Scientist: Which surface of the target does this nanobody cover?

Colleague: Mostly one helical face of RaiA, a ribosome-associated translation inhibitor from Vibrio. It is rich in charged side chains and bordered by hydrophobic residues from a strand and a loop.

Scientist: The target sequence is: MIKINSNSLEVTDAIRAHADKVIGKISEHFHMDSANISYSAEGSQFKAVIEFRSGKLQATGTATDHDLYKALTDSANKVERQLKDQKEKSL

The starting nanobody, numbered sequentially rather than by an antibody scheme, is: DVQLVESGGGLVQPGGSLRLSCAASGRTGGITSQGWFRQAPGKEREFIGAIGLLSRSTYYAVSEKGRFTISRDNSKNTLYLQMNSLRPEDTAVYYCAAQRYSDDPTSPEAYNYWGQGTLVTVSS

Computed backbone of the complex, before any changes:
Amino acid sequence: MIKINSNSLEVTDAIRAHADKVIGKISEHFHMDSANISYSAEGSQFKAVIEFRSGKLQATGTATDHDLYKALTDSANKVERQLKDQKEKSL
Amino acid sequence: DVQLVESGGGLVQPGGSLRLSCAASGRTGGITSQGWFRQAPGKEREFIGAIGLLSRSTYYAVSEKGRFTISRDNSKNTLYLQMNSLRPEDTAVYYCAAQRYSDDPTSPEAYNYWGQGTLVTVSS
Repeated sequence: MIKINSNSLEVTDAIRAHADKVIGKISEHFHMDSANISYSAEGSQFKAVIEFRSGKLQATGTATDHDLYKALTDSANKVERQLKDQKEKSL
Repeated sequence: DVQLVESGGGLVQPGGSLRLSCAASGRTGGITSQGWFRQAPGKEREFIGAIGLLSRSTYYAVSEKGRFTISRDNSKNTLYLQMNSLRPEDTAVYYCAAQRYSDDPTSPEAYNYWGQGTLVTVSS
């Protein structure tokens, strides 16, 4: 289940569709038990935080960018990288 | 990679109801959205609605709100379209579609995988 929230910004249909895209890439290789997405404005930039859980594996990615969608994408890429590193250590 | 097979089409009277099914098989991991489109003879393919598979958000064409409902059974990898209060102008081939690596659930150009379609005829 994906939960998306922001205290300072609206959660739009465009953001929901983008969340499906970026989490979908992770879920191709890691079964999603849950994902929490939050974002906020920080001055002229946006900060995005993604928490993702797949069984015993858990990762948190944080990114900031002038483009909210890029911040979300970068956060998701960091999550995927962490999950891959954790999986390799458990082998 | 992904195969989509629609079913449930047929002849129905005006005012009637019909539920379409779309079974997905193959490499279904990473699919971001599934949707329904329709195409009447001589017309462009028309967006009906879609569901984000992970967010479960639903997206509907404005003209179809209230009559059509999209749902999904994740355990069966099956998408449904419940159509109520059908009219002769709903007569069309109905297509199931799926997208991977896209955040545009409403444009047919954003969909990578398509079923063969199922014919719905609304006529007395």

How are the variants compared?

Colleague: All structures and binding changes come from computer prediction, with nothing measured at the bench.

Scientist: Take Leu54Asn+Asp103Ile first. In the binder's CDR2, Leu54 lies against target Ile2 and Ile23 and makes a backbone hydrogen bond to Asp20. In CDR3, Asp103 contacts target Ala17, His18 and Lys21, hydrogen-bonding to His18.

Colleague: The variant ranks worse than the starting design, which stays. No reliable binding pose emerges. Losing either hydrophobic contact or the bond to His18 could be responsible, but the two cannot be separated.

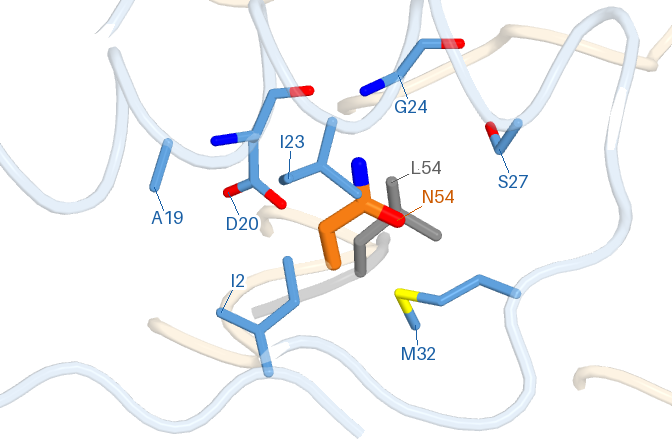
Leu54Asn overlaid on the earlier pose, with the old side chain gray, the new one orange and target residues, including Ile2, Asp20 and Ile23, blue. Only one of the repeated predictions is pictured each time, with dashes for its possible hydrogen bonds; only those that persist from model to model count as bonds in the text.

Scientist: What about Ser102Arg? This CDR3 serine only grazes target Ala17 and Lys21.

Colleague: Predicted binding is reduced, and the binder's placement becomes uncertain. A long, positive arginine may be crowded here, or repelled by Lys21.

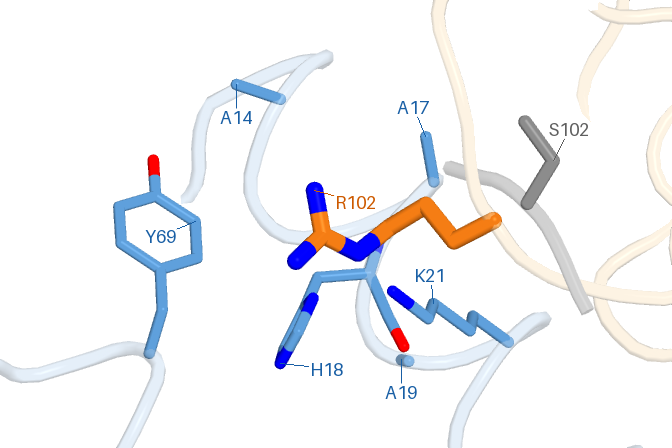
Ser102Arg overlaid on the earlier pose, near target Ala17, His18 and Lys21.

Scientist: In CDR1, Thr32 rests against target Asp20. How does Thr32Gln fare?

Colleague: It ranks lower than the starting design. There is no dependable pose to inspect, though glutamine may be too long for a spot so near the helix.

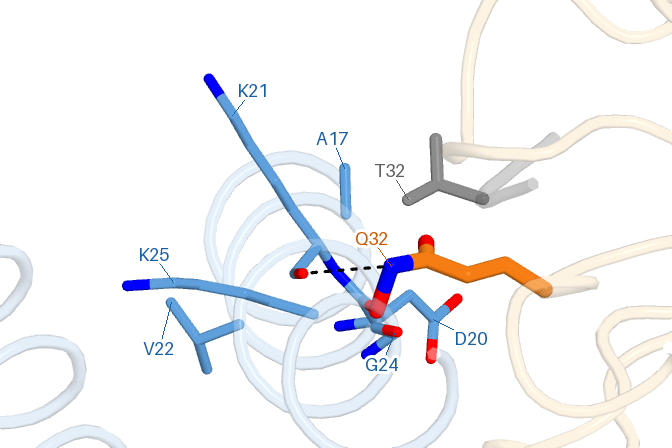
Thr32Gln with target Asp20, Lys21 and Gly24.

Scientist: Gly30His+Thr32Arg changes that threonine again, along with a CDR1 glycine that brushes target Gly24, Ser27 and Glu28.

Colleague: The pair is predicted to weaken binding and leaves the pose unresolved. Both mutations add bulk close to the helix, so either might obstruct it.

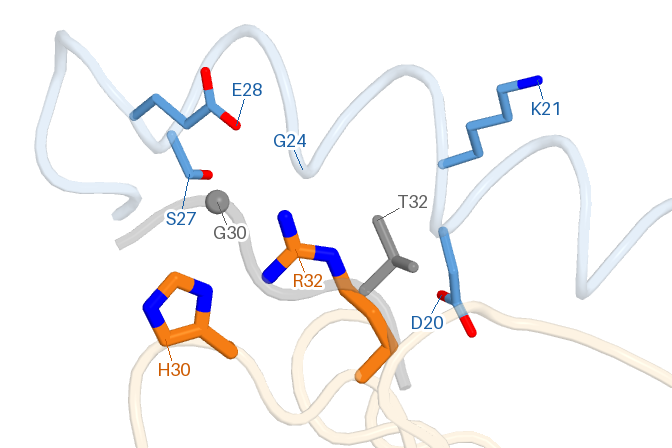
Gly30His+Thr32Arg with target Asp20, Gly24, Ser27 and Glu28.

Scientist: And Leu54Ile+Ser55Thr? Binder Leu54 touches target Ile2 and Ile23, and both old residues hydrogen-bond to target Asp20.

Colleague: This ranks far better and becomes the best design so far. Ile54 keeps the leucine's contacts and adds packing against target Asp20, Gly24 and Met32. Thr55 retains the backbone and side-chain hydrogen bonds to Asp20 and now also leans on that residue and target Arg16. Both new side chains branch near the backbone, which may fill the interface more snugly, but neither can take the credit alone.

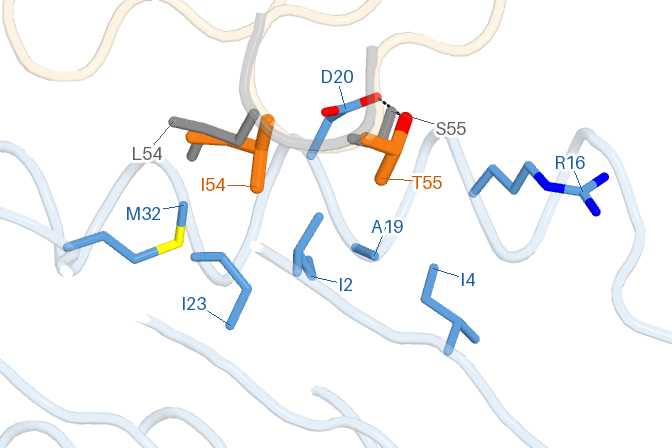
Leu54Ile+Ser55Thr with target Ile2, Arg16, Asp20, Ile23 and Met32.

Scientist: With that pair carried forward, what does Gly30Tyr do? The binder's glycine still skims target Gly24, Ser27 and Glu28.

Colleague: Predicted binding is greatly reduced, with no trustworthy pose. The glycine's light contact may reflect a tight space that cannot hold an aromatic ring.

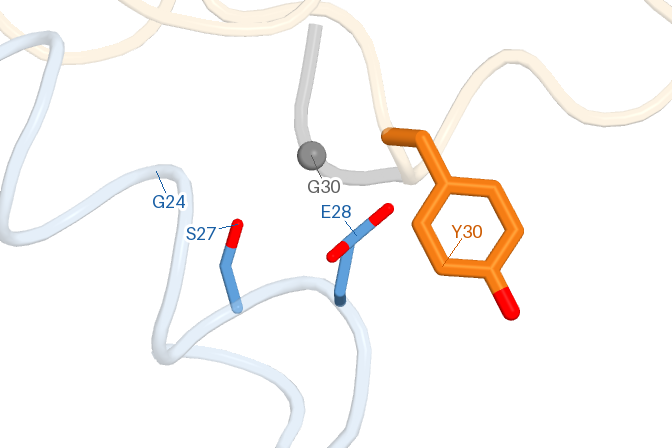
Gly30Tyr overlaid on the earlier pose, near target Gly24, Ser27 and Glu28.

Scientist: Tyr59Asn replaces a CDR2 tyrosine that lies on target Asp13 and hydrogen-bonds to the backbone of Ala17.

Colleague: That variant ranks far lower than the best design so far and cannot be placed reliably. Asparagine can form hydrogen bonds too, but it probably lacks the reach and the broad packing surface of tyrosine.

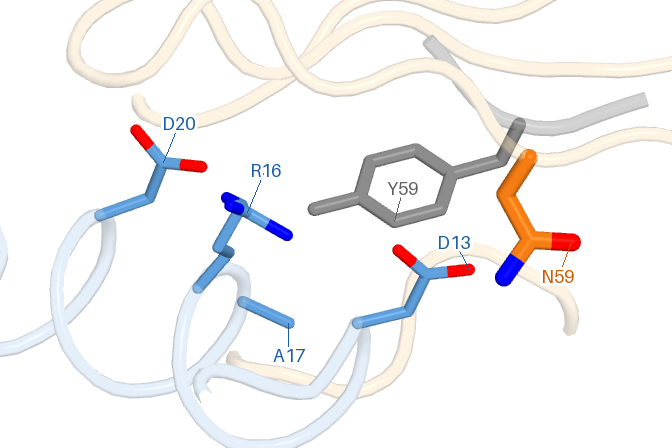
Tyr59Asn with target Asp13, Arg16 and Ala17.

Scientist: How about Leu53Phe+Asp103Leu? Binder Leu53, in CDR2, makes glancing contact with target Asp20, while Asp103 sits against target Ala17, His18 and Lys21.

Colleague: It is predicted to weaken binding sharply, and the new contacts are uncertain. Both variants that make position 103 hydrophobic rank worse, which suggests that the aspartate's bond to His18 and its charge near Lys21 matter. Each carries another mutation, however, and here the phenylalanine could be at fault.

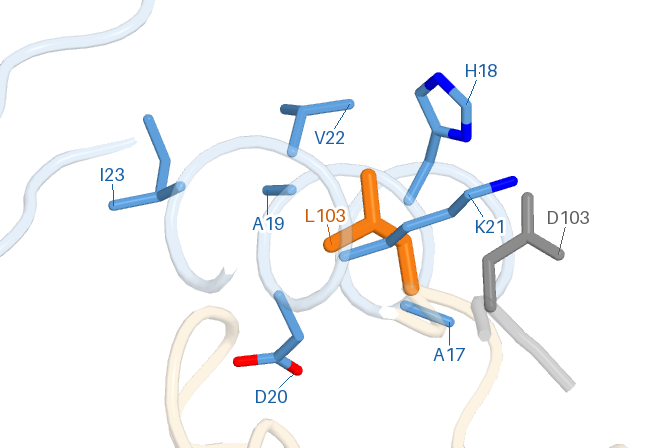
Asp103Leu overlaid on the earlier pose, near target Ala17, His18 and Lys21.

Scientist: Binder Ile54 contacts target Ile2, Asp20, Ile23, Gly24 and Met32. What happens with Ile54Tyr?

Colleague: Predicted binding is greatly improved, making this the best design so far. Tyr54 keeps the backbone hydrogen bond to Asp20 and the contacts with Ile23, Gly24 and Met32. It gives up packing against Ile2 and Asp20 but reaches target Ser27. Because Gly24 has no side chain, it plausibly leaves a shallow hollow on the helix that a flat ring covers well.

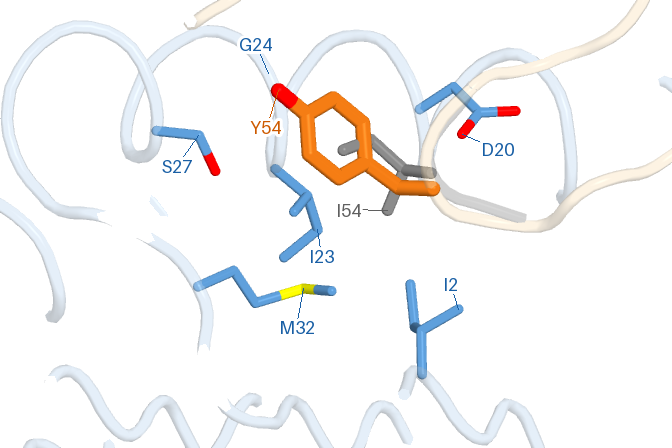
Ile54Tyr with target Ile23, Gly24, Ser27 and Met32.

Scientist: The binder now carries Tyr54 and Thr55. Gly29Ser alters a CDR1 residue that lightly touches target Ser27 and Glu28.

Colleague: It ranks about the same and is not kept. Serine makes the same faint contacts, so this position probably sits at the rim, with room for a small side chain.

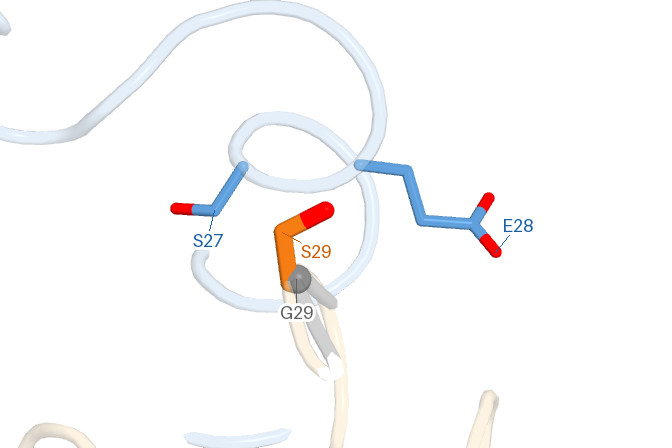
Gly29Ser with target Ser27 and Glu28.

Scientist: What of Thr32Ser+Arg56Gly? Binder Thr32 now meets target Asp20 and Lys21, while Arg56 in CDR2 has no consistent target contact.

Colleague: Predicted binding is essentially unchanged, so neither mutation is adopted. Ser32 touches Asp20 but no longer Lys21, and Gly56 finds no steady partner. Set beside the glutamine and arginine variants, this suggests that staying small matters more at position 32 than having threonine's methyl group.

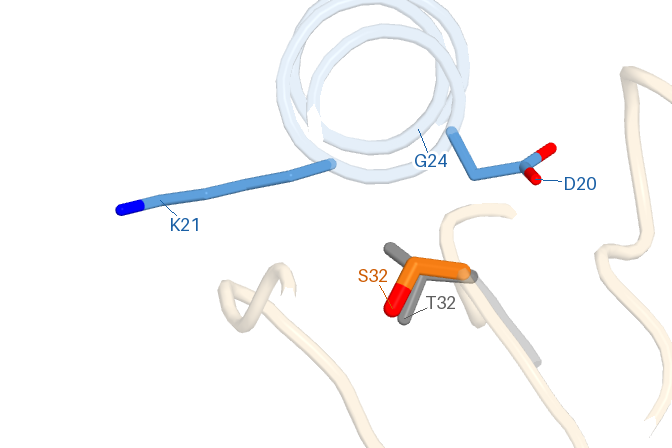
Thr32Ser with target Asp20, Lys21 and Gly24.

Scientist: Gly30Asn puts a polar side chain where the binder passes target Gly24, Ser27 and Glu28. How does it compare?

Colleague: It ranks far worse, without a convincing pose. Even a modest side chain is poorly tolerated. Space may be too tight, or the loop may need a backbone shape that glycine adopts most easily.

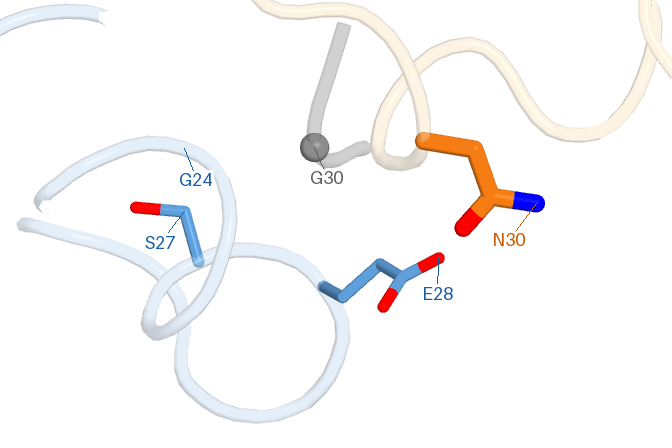
Gly30Asn overlaid on the earlier pose, near target Gly24, Ser27 and Glu28.

Scientist: Thr32Ser+Pro108Leu changes the threonine beside target Asp20 and Lys21, plus a CDR3 proline with no lasting target contact.

Colleague: The ranking is about level, and the best design so far stands. Ser32 again touches just Asp20, and Leu108 does not engage the target. Elsewhere, the salt bridge from binder Arg100 to target Glu28 disappears, hinting that it is dispensable. The contacts do not explain why it goes.

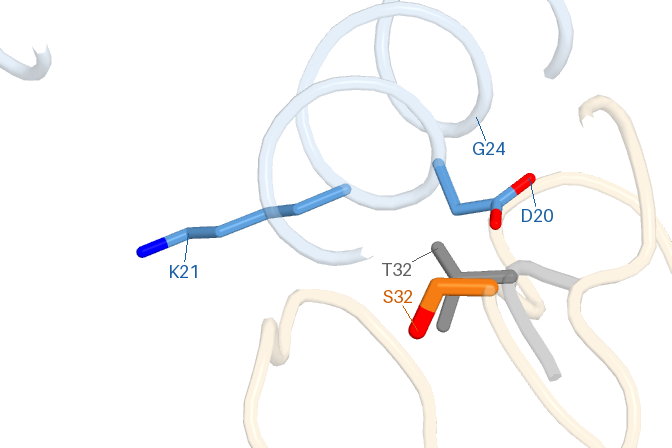
Thr32Ser beside target Asp20, Lys21 and Gly24.

Scientist: And Arg100Tyr+Ser102Tyr? In the best design so far, Arg100 has that salt bridge, and binder Ser102 just reaches target Ala17 and Lys21.

Colleague: Predicted binding is much reduced, and no clear pose remains. Since the previous variant loses the bridge without penalty, crowding by one or both rings seems the likelier cause. That would fit Ser102Arg too, though neither tyrosine is tried alone.

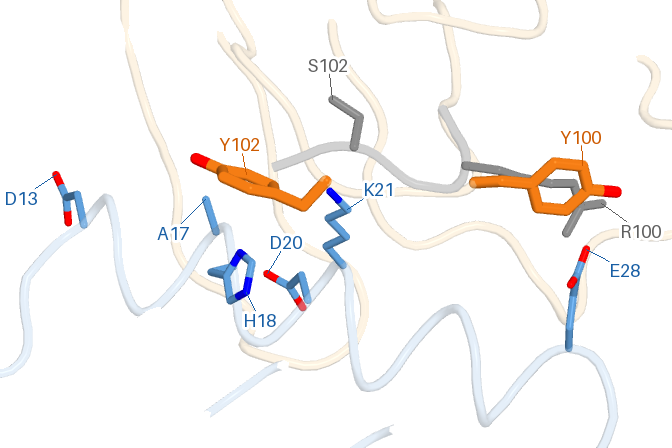
Arg100Tyr+Ser102Tyr overlaid on the earlier pose, near target Ala17, Lys21 and Glu28.

Scientist: What does Arg56Gly do by itself? That binder arginine has no regular partner on the target.

Colleague: It leaves predicted binding about unchanged and is not carried forward. Gly56 has no regular partner either, and although binder Thr55 gains contact with target Ile2, this brings no evident benefit. The side chain at 56 appears to contribute little.

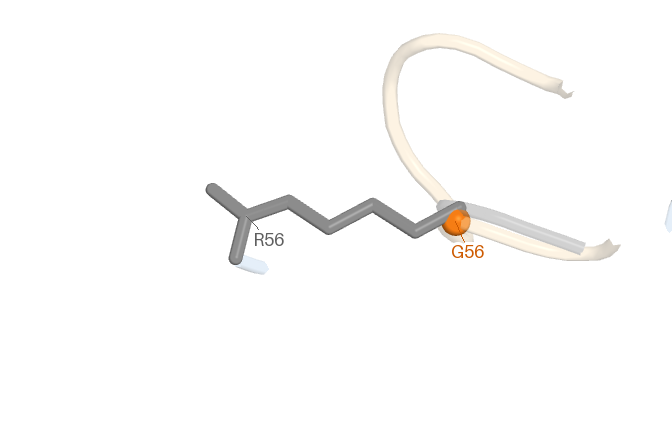
Arg56Gly, with no target residue near enough to be drawn.

Scientist: Consider Gly29Ala+Tyr101Phe. Binder Gly29 grazes target Ser27 and Glu28, and Tyr101 in CDR3 rests on Glu28 and hydrogen-bonds to it.

Colleague: This variant ranks roughly level and is not kept. Ala29 stays in light contact with the same residues. Phe101 lacks the hydrogen bond but lies against target Lys25 and Glu28, and binder Thr55 again picks up target Ile2. The ring at 101 may matter more than its hydroxyl, though the other changes could mask a small cost.

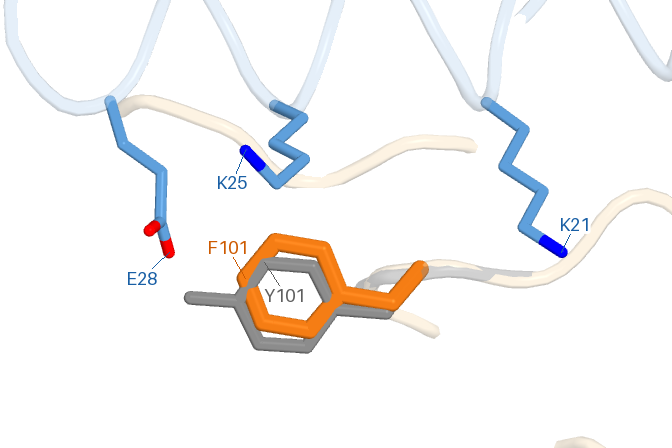
Tyr101Phe with target Lys21, Lys25 and Glu28.

Scientist: Which design comes out best overall?

Colleague: The one carrying Leu54Tyr+Ser55Thr. It ranks far higher than the starting design, and its interface is predicted with confidence.

Its sequence is: DVQLVESGGGLVQPGGSLRLSCAASGRTGGITSQGWFRQAPGKEREFIGAIGLYTRSTYYAVSEKGRFTISRDNSKNTLYLQMNSLRPEDTAVYYCAAQRYSDDPTSPEAYNYWGQGTLVTVSS

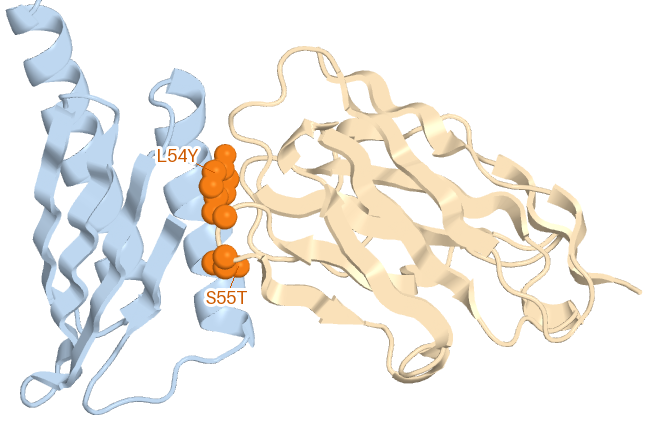
The whole final complex, with the target pale blue, the binder pale orange and the Leu54Tyr+Ser55Thr side chains as orange spheres.

Scientist: So what does this target want from a binder?

Colleague: The predictions favor a CDR2 that hydrogen-bonds to target Asp20 and covers the neighboring patch of Ile23, Gly24 and Met32. Tyrosine does this best among the residues tried at binder position 54, alongside threonine at 55, whose separate effect is unknown. They also favor the long aromatic side chain of binder Tyr59 over target Asp13 and Ala17 and, less certainly, an aspartate at 103 beside target His18 and Lys21.

Where the binder runs close to the helix, the predictions favor glycine at 30 and small residues at 32 and 102, so added bulk there is best avoided. The mutations tried at binder positions 29, 56, 101 and 108 appear tolerated but offer no predicted gain.